The target was the bacterial damage-inducible protein DinB.

Target sequence: MQGDAMTEKEQFLGQLERELPTTMRVLRAYPAAKADLKPHARCKSAKELAWIFVTEQKASEQALDGGIEFGKMPKAPATLPEVIATYEQSSKAFVERIKRTPEVELNKTVKFFVAPKQMGDMRKMDLLWFMLMDSVHHRGQFSVYLRMADGKVPSIYGPSADEPWM

Starting minibinder sequence: MKEFNFDNEDDRKLVFLVFKVLKENDDDAEKAQEAIDSYKPSEDARDFLLYVLFMLTFGETLDDVSEESYDYFKDN

Folding the sequences together gives this model.
Amino acid sequence: MQGDAMTEKEQFLGQLERELPTTMRVLRAYPAAKADLKPHARCKSAKELAWIFVTEQKASEQALDGGIEFGKMPKAPATLPEVIATYEQSSKAFVERIKRTPEVELNKTVKFFVAPKQMGDMRKMDLLWFMLMDSVHHRGQFSVYLRMADGKVPSIYGPSADEPWM
Amino acid sequence: MKEFNFDNEDDRKLVFLVFKVLKENDDDAEKAQEAIDSYKPSEDARDFLLYVLFMLTFGETLDDVSEESYDYFKDN
Repeated sequence: MQGDAMTEKEQFLGQLERELPTTMRVLRAYPAAKADLKPHARCKSAKELAWIFVTEQKASEQALDGGIEFGKMPKAPATLPEVIATYEQSSKAFVERIKRTPEVELNKTVKFFVAPKQMGDMRKMDLLWFMLMDSVHHRGQFSVYLRMADGKVPSIYGPSADEPWM
Repeated sequence: MKEFNFDNEDDRKLVFLVFKVLKENDDDAEKAQEAIDSYKPSEDARDFLLYVLFMLTFGETLDDVSEESYDYFKDN
């Protein structure tokens, strides 16, 4: 089995390594002067939304350590360029942490929300997929912010109005 | 904010304290977690408060959660 097929860990790393550069391209396309833009008063600012990409990775690492501490997430730095620099550094550390985590550990569980307001047991591997999917969801939202900020939206899973040949 | 009911007086006091902390500290999740850790909540109250922190951290929408919730619970 292991010798002939990709493990679930290898499949996850493959997808993560494809998604991280795409998220980085979107983040770097955002005009720093518009870091405080909010599409609506009830929305996060662009900088606050961008920080979620880092928080997802840190929460994932905490889950690998045995549990997520929602009150101990790192606080965002003052500027969007610092957020982006942190995302780059955090992404490298996150990939390396997963690489050194044994497959048997990824099959163990951690407490997470299985329903609104209800904690339950979730496989660590499933939580990693949840956080990756969460990053893709928020990246889609961030692309709207980018358009509203008059930035150019890069090709993500296919062409965009600004990169139609990809 | 989802509705909840707590029979335990200590749980209700903790919920009020946590929303007060959030209102007074610009929704600072670390200070809210310290308040949660200082008490011995029921499992339901703990899960509810951790869900509030999860939504504040990972939610894309910011509501006036602490102010509306503080106003709701200040008479408990």

The structures and binding effects described here, however plausible, were computed rather than measured.

## Candidate 1: A29E and L53Y

The starting design served as the first template. Its A29, in helix 2, and L53, in helix 3, both grazed target F70 and G71. With A29E and L53Y, the candidate ranked lower and could not be placed reliably on the target. Larger side chains may have crowded this target loop.

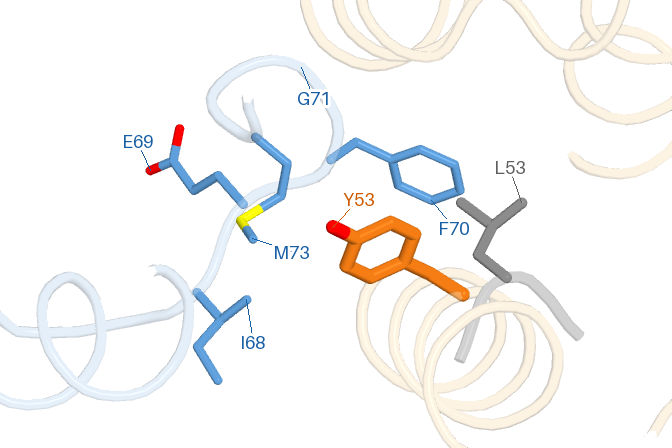
Binder edit L53Y near target F70, G71 and M73, with the old side chain gray, the new one orange and target residues blue. Dashes in these pictures mark polar contacts in a single prediction; a bond that most other predictions lack is treated as absent in the text.

## Candidate 2: D47I and Y51W

In helix 3, D47 lay against target M119 and hydrogen-bonded to its backbone, while Y51 rested on target F113, P116 and K117. Together, D47I and Y51W were predicted to be harmless but no help, so the template stayed. W51 kept the same partners, whereas I47 touched M119 without the hydrogen bond. A gain from the larger ring may have offset that loss.

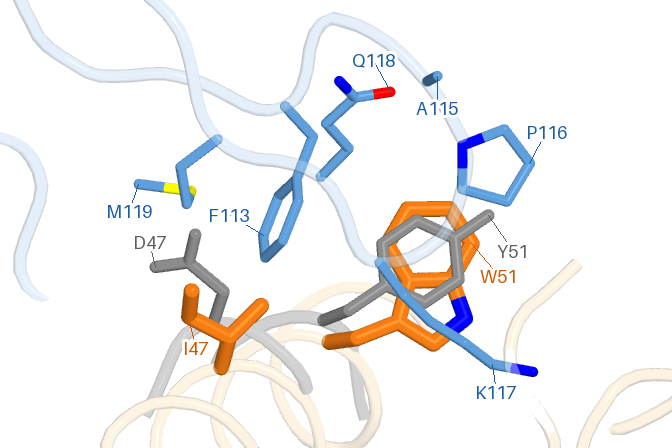
Binder edits Y51W and D47I beside target F113, P116, K117 and M119.

## Candidate 3: D47Q, T57D and L62Q

These edits replaced D47, the partner of target M119; T57, which met target T55 from helix 3; and loop residue L62, which brushed target K44. The calculation strongly disfavored the combination, and it was dropped. No dependable binding geometry emerged, so the contacts could not show which edit was responsible.

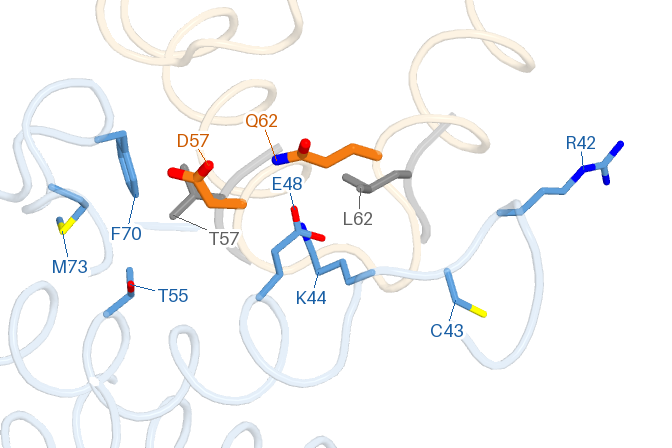
Binder edits T57D and L62Q with target R42, K44, T55 and M73.

## Candidate 4: F4P, A29S and T57E

F4, in the binder's opening loop, had no lasting partner, A29 skimmed target F70 and G71, and T57 leaned on target T55. The predicted effect of F4P, A29S and T57E was positive, and this candidate became the template.

E57 now lay against target M73, P4 lightly touched target K117, and S29 kept alanine's faint contacts. Binder M1 also met K117, the backbone of binder K2 hydrogen-bonded to it, and binder F58 reached target A59. Glutamate's length may have brought M73 within reach, and proline may have stiffened the loop, but neither edit was tested alone.

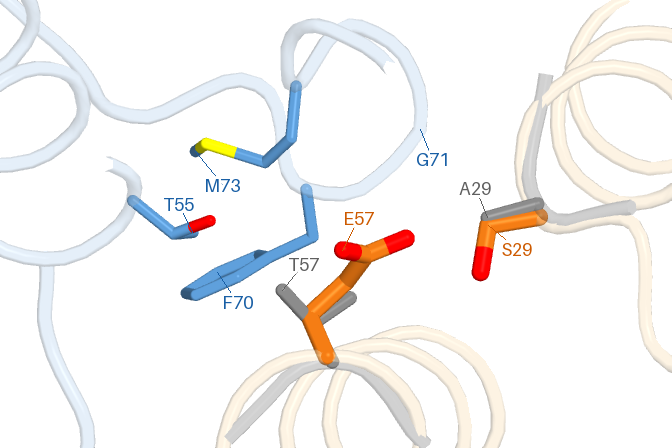
Binder edits T57E and A29S among target T55, F70, G71 and M73.

## Candidate 5: D27Y and Y51W

D27Y altered a loop residue with no regular target partner, and Y51W enlarged the ring facing target F113, P116 and K117. The pair ranked higher than the template, and both edits were carried forward.

Y27 remained unengaged, and W51 kept tyrosine's neighbors. Elsewhere, binder L50 met target F70, binder F58 met target M73, and the backbone of binder E57 hydrogen-bonded to target K44. The broader indole ring may have seated helix 3 better, although an indirect contribution from Y27 could not be excluded.

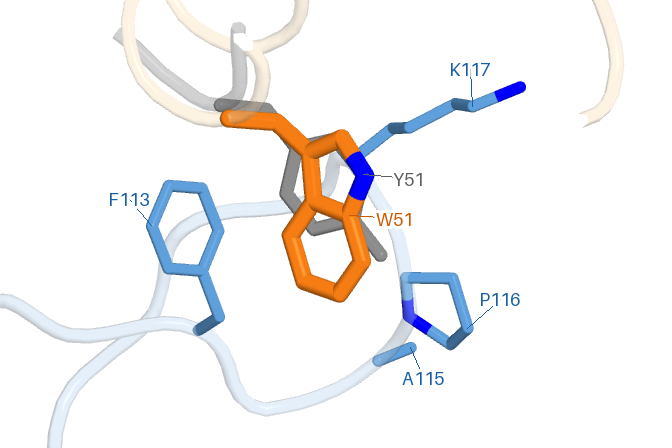
Binder edit Y51W beside target F113, A115, P116 and K117.

## Candidate 6: D28I and E30Q

Binder loop residue D28 formed a salt bridge with target K75, and E30, in helix 2, just reached target G71. Introducing D28I and E30Q was predicted to be harmful, and neither was kept. Q30 still grazed G71, but I28 found no stable partner, and binder F58 lost target M73. Removing the negative charge opposite a lysine was the likeliest cost.

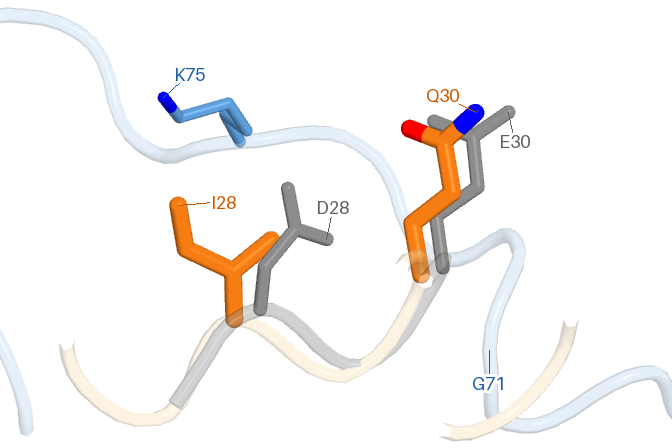
Binder edits E30Q and D28I with target G71 and K75.

## Candidate 7: F48L, F54D and E57Q

All three edits fell in helix 3. F48 had rested on target K117, F54 had nestled among target F70, F112, F113 and F130, and E57 had touched target M73 while bonding through its backbone to target K44. The candidate ranked far lower and was discarded. It yielded no trustworthy complex. F54D was the main suspect, since burying a small charged group among phenylalanines is costly.

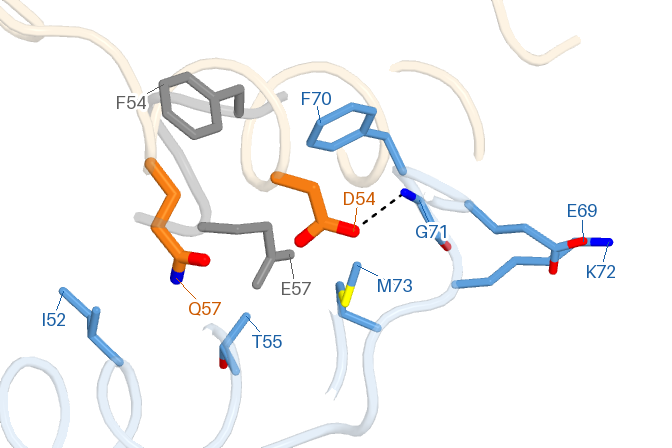
Binder edits F54D and E57Q near target I52, T55, F70 and M73.

## Candidate 8: D47V, E57K and D63E

Three acidic binder residues changed: D47, bonded to target M119; E57, engaged with target K44 and M73; and loop residue D63, salt-bridged to target R42. The edits were disfavored by the calculation, leaving the template in place.

V47 touched M119 without a hydrogen bond, while K57 and E63 made only glancing contacts. Binder F58 lost target A59, F70 and M73, although binder E60 gained a hydrogen bond to target H137. The scattered losses probably added up, and K57 may also have been repelled by target K44.

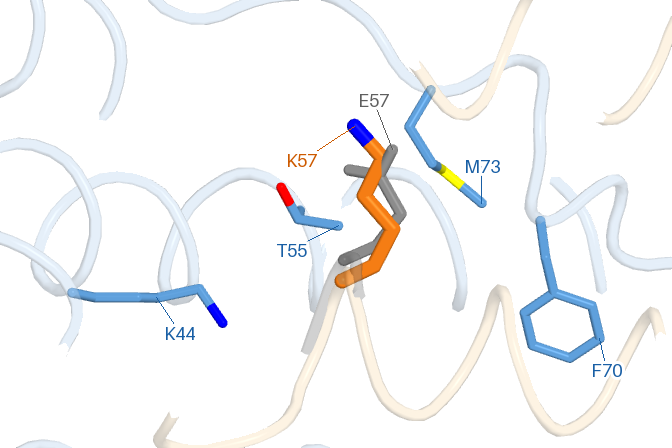
Binder edit E57K with target K44, T55, F70 and M73.

## Candidate 9: W51Q and E60N

W51 covered target F113, P116 and K117. E60, in the loop after helix 3, lay against target Q141, hydrogen-bonded to it, and paired backbone to backbone with target K44. For W51Q with E60N, the predicted effect was strongly negative, and the template was retained. The binder's position became uncertain, plausibly because one edit removed a broad aromatic surface while the other shortened the reach toward Q141.

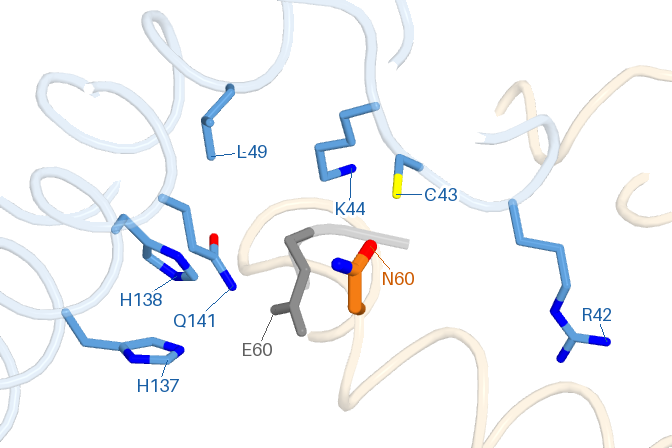
Binder edit E60N near target K44, L49, H138 and Q141.

## Candidate 10: P4L and L56I

P4 sat in the opening loop at the edge of target K117, and L56, in helix 3, hydrogen-bonded through its backbone to target K44. P4L and L56I were predicted to be very harmful and were rejected.

L4 had no persistent contact, while I56 kept its bond. The hydrogen bonds from binder D47 to target M119 and from binder E57 to target K44 disappeared, as did the contact of binder F58 with target M73. Losing proline's rigidity, or putting a beta-branched residue in the helix, may have shifted the binder.

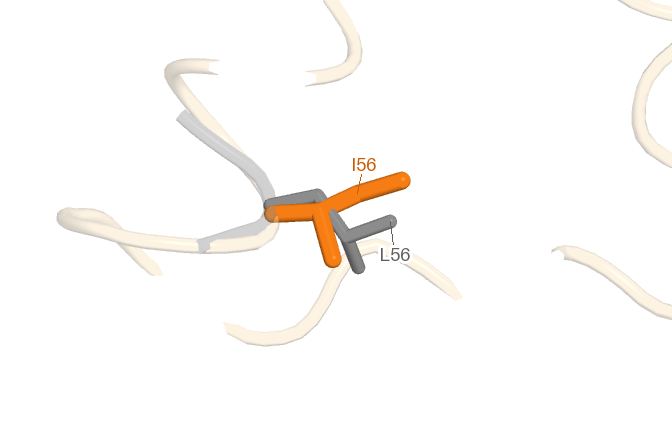
Binder edit L56I, with no target residue near enough to be drawn.

## Candidate 11: K2R, L50G and D63G

In the binder's loops, K2 brushed target K117 and D63 paired with target R42, while L50 leaned on target F70 from helix 3. With K2R, L50G and D63G, the design ranked far lower and was set aside. No convincing placement was found. The glycines removed a hydrophobic side chain and a salt-bridging one, and G50 may also have loosened the helix.

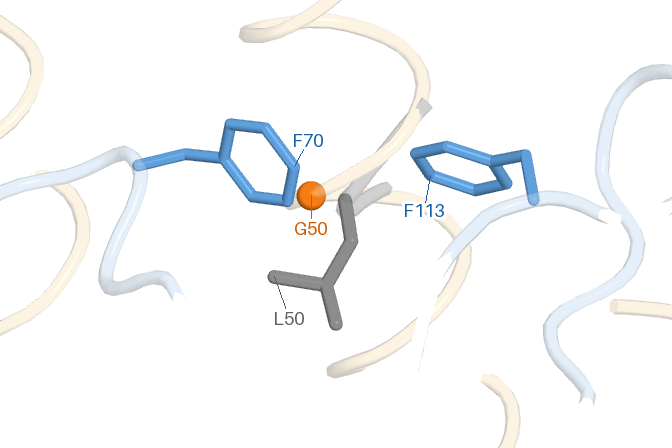
Binder edit L50G, laid onto the template's pose, beside target F70 and F113.

## Candidate 12: F48Y and E67D

F48Y added a hydroxyl to the helix 3 ring lying along target K117, and E67D shortened a helix 4 residue with no consistent partner. The calculation favored this candidate, which became the template. Y48 still lay along K117, and D67 stayed unengaged, so the contacts did not explain the gain. Tyrosine might suit a lysine neighbor by offering both a ring and a polar tip.

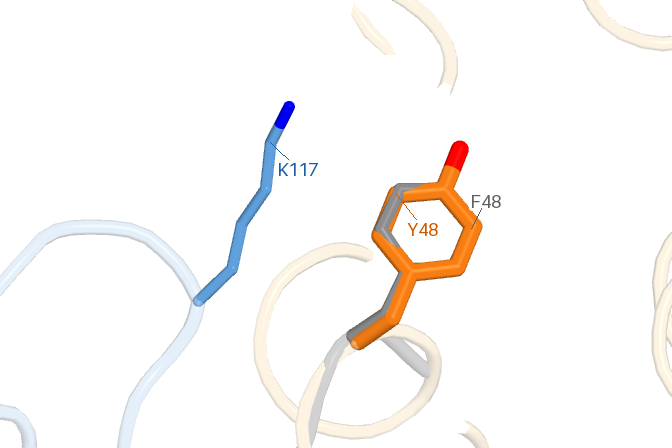
Binder edit F48Y next to target K117.

## Candidate 13: D7S, D10K and F54Y

Neither D7, in a binder loop, nor D10, in helix 1, held on to the target, whereas F54 sat among target F70, F112, F113 and F130. The predicted effect of D7S, D10K and F54Y was about neutral, and the template did not change. Y54 kept all those partners except F130, and binder E60 picked up target H138. Retaining an aromatic ring probably preserved most of the fit.

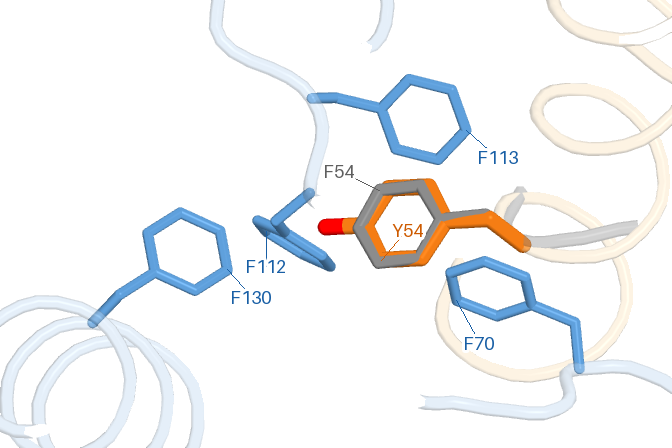
Binder edit F54Y among target F70, F112, F113 and F130.

## Candidate 14: E34K and D47I

E34K reversed a charge in helix 2 that had no regular target partner, and D47I replaced the aspartate bonded to the backbone of target M119. The pair was heavily disfavored by the calculation and was not adopted.

K34 stayed unengaged, and I47 touched M119 but could not make aspartate's bond. Binder K2 lost its bond to target K117, and binder Q33 left target G71. New contacts, from binder E3 and P4 to K117 and from binder D63 to target R42, did not compensate. The missing M119 bond was a likely cost, perhaps masked by Y51W in candidate 2, though E34K may have contributed.

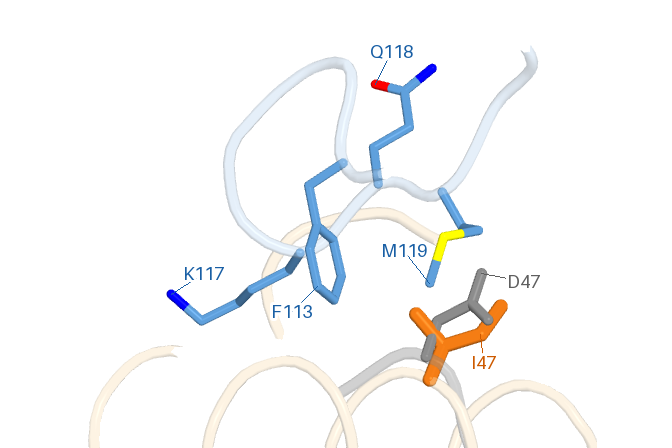
Binder edit D47I with target F113, K117, Q118 and M119.

## Candidate 15: A35V and F54Y

A35V enlarged a helix 2 residue with no sustained target contact, and F54Y again altered the ring facing the target's phenylalanine cluster. The candidate ranked about level with the template and did not replace it. V35 gained no partner, Y54 again lacked target F130, and binder K2 lost its bond to target K117. The similar outcomes in two settings suggested that the cluster tolerated a hydroxyl without rewarding it.

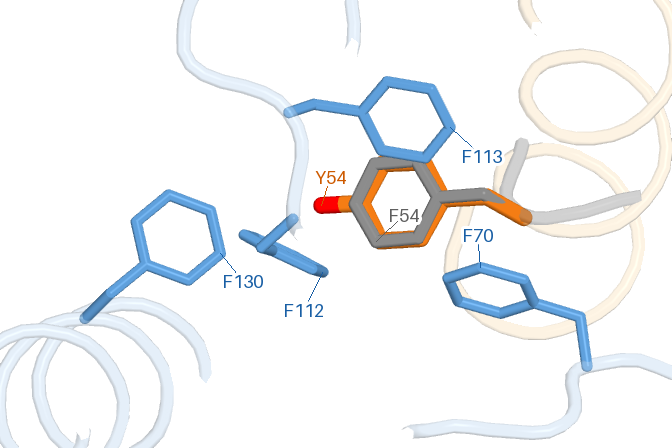
Binder edit F54Y beside target F70, F112, F113 and F130.

## Candidate 16: S29A, E34K and W51Y

S29A and W51Y restored starting residues and came with E34K. S29 had skimmed target F70 and G71, E34 had no fixed partner, and W51 had covered target F113, P116 and K117. The combination was predicted to be severely harmful, so the template stood.

The binder could no longer be positioned reliably. Because A29 and Y51 had supported a defined interface in the starting design, suspicion also fell on E34K, which appeared in candidate 14 too. The contacts offered no explanation for such an effect.

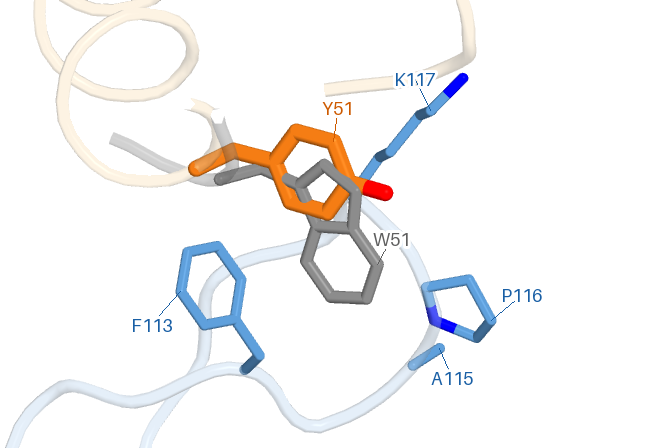
Binder edit W51Y near target F113, A115, P116 and K117.

## What the predictions favored

Candidate 12 was the best design overall and ranked far higher than the start, with a confidently predicted interface. It carried F4P, D27Y, A29S, F48Y, Y51W, T57E and E67D.

Final sequence: MKEPNFDNEDDRKLVFLVFKVLKENDYDSEKAQEAIDSYKPSEDARDYLLWVLFMLEFGETLDDVSDESYDYFKDN

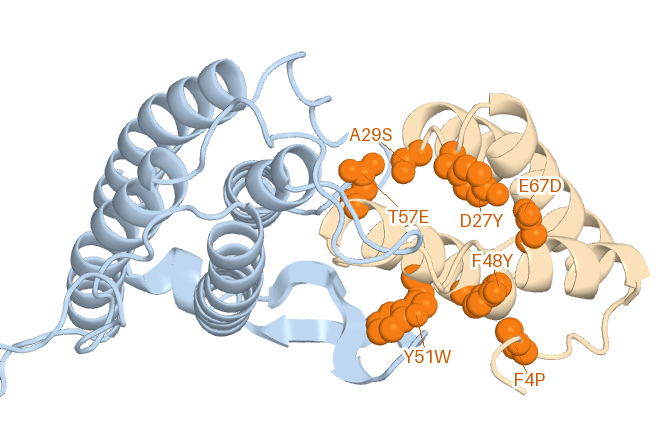
The whole final complex, with the target pale blue, the binder pale orange and side chains that differ from the start as orange spheres.

The predictions favored a binder whose helix 3 presented large, mostly aromatic side chains: tyrosine at 48 along target K117, leucine at 50 on target F70, tryptophan at 51 over target F113, P116 and K117, and phenylalanine or tyrosine at 54 in the target's phenylalanine cluster. Binder F58, never edited, lay against target T55, E56, A59, F70 and M131.

Around this core, they favored acidic residues of particular lengths: aspartate at 47 for the backbone of target M119, aspartates at 28 and 63 for target K75 and R42, and glutamates at 57 and 60 to reach target M73 and Q141. Backbone hydrogen bonds tied the end of helix 3 and the following loop to target K44 and R42, and the opening loop, with proline at 4, to target K117.

Since edits always came in groups, the warnings remained inferences. The calculation disfavored candidates that put small or polar residues in the hydrophobic core, removed the salt bridges, or placed lysine at 34 or 57, as well as the one combining P4L with L56I. No candidate that gave up aspartate at 47 ranked higher than its template.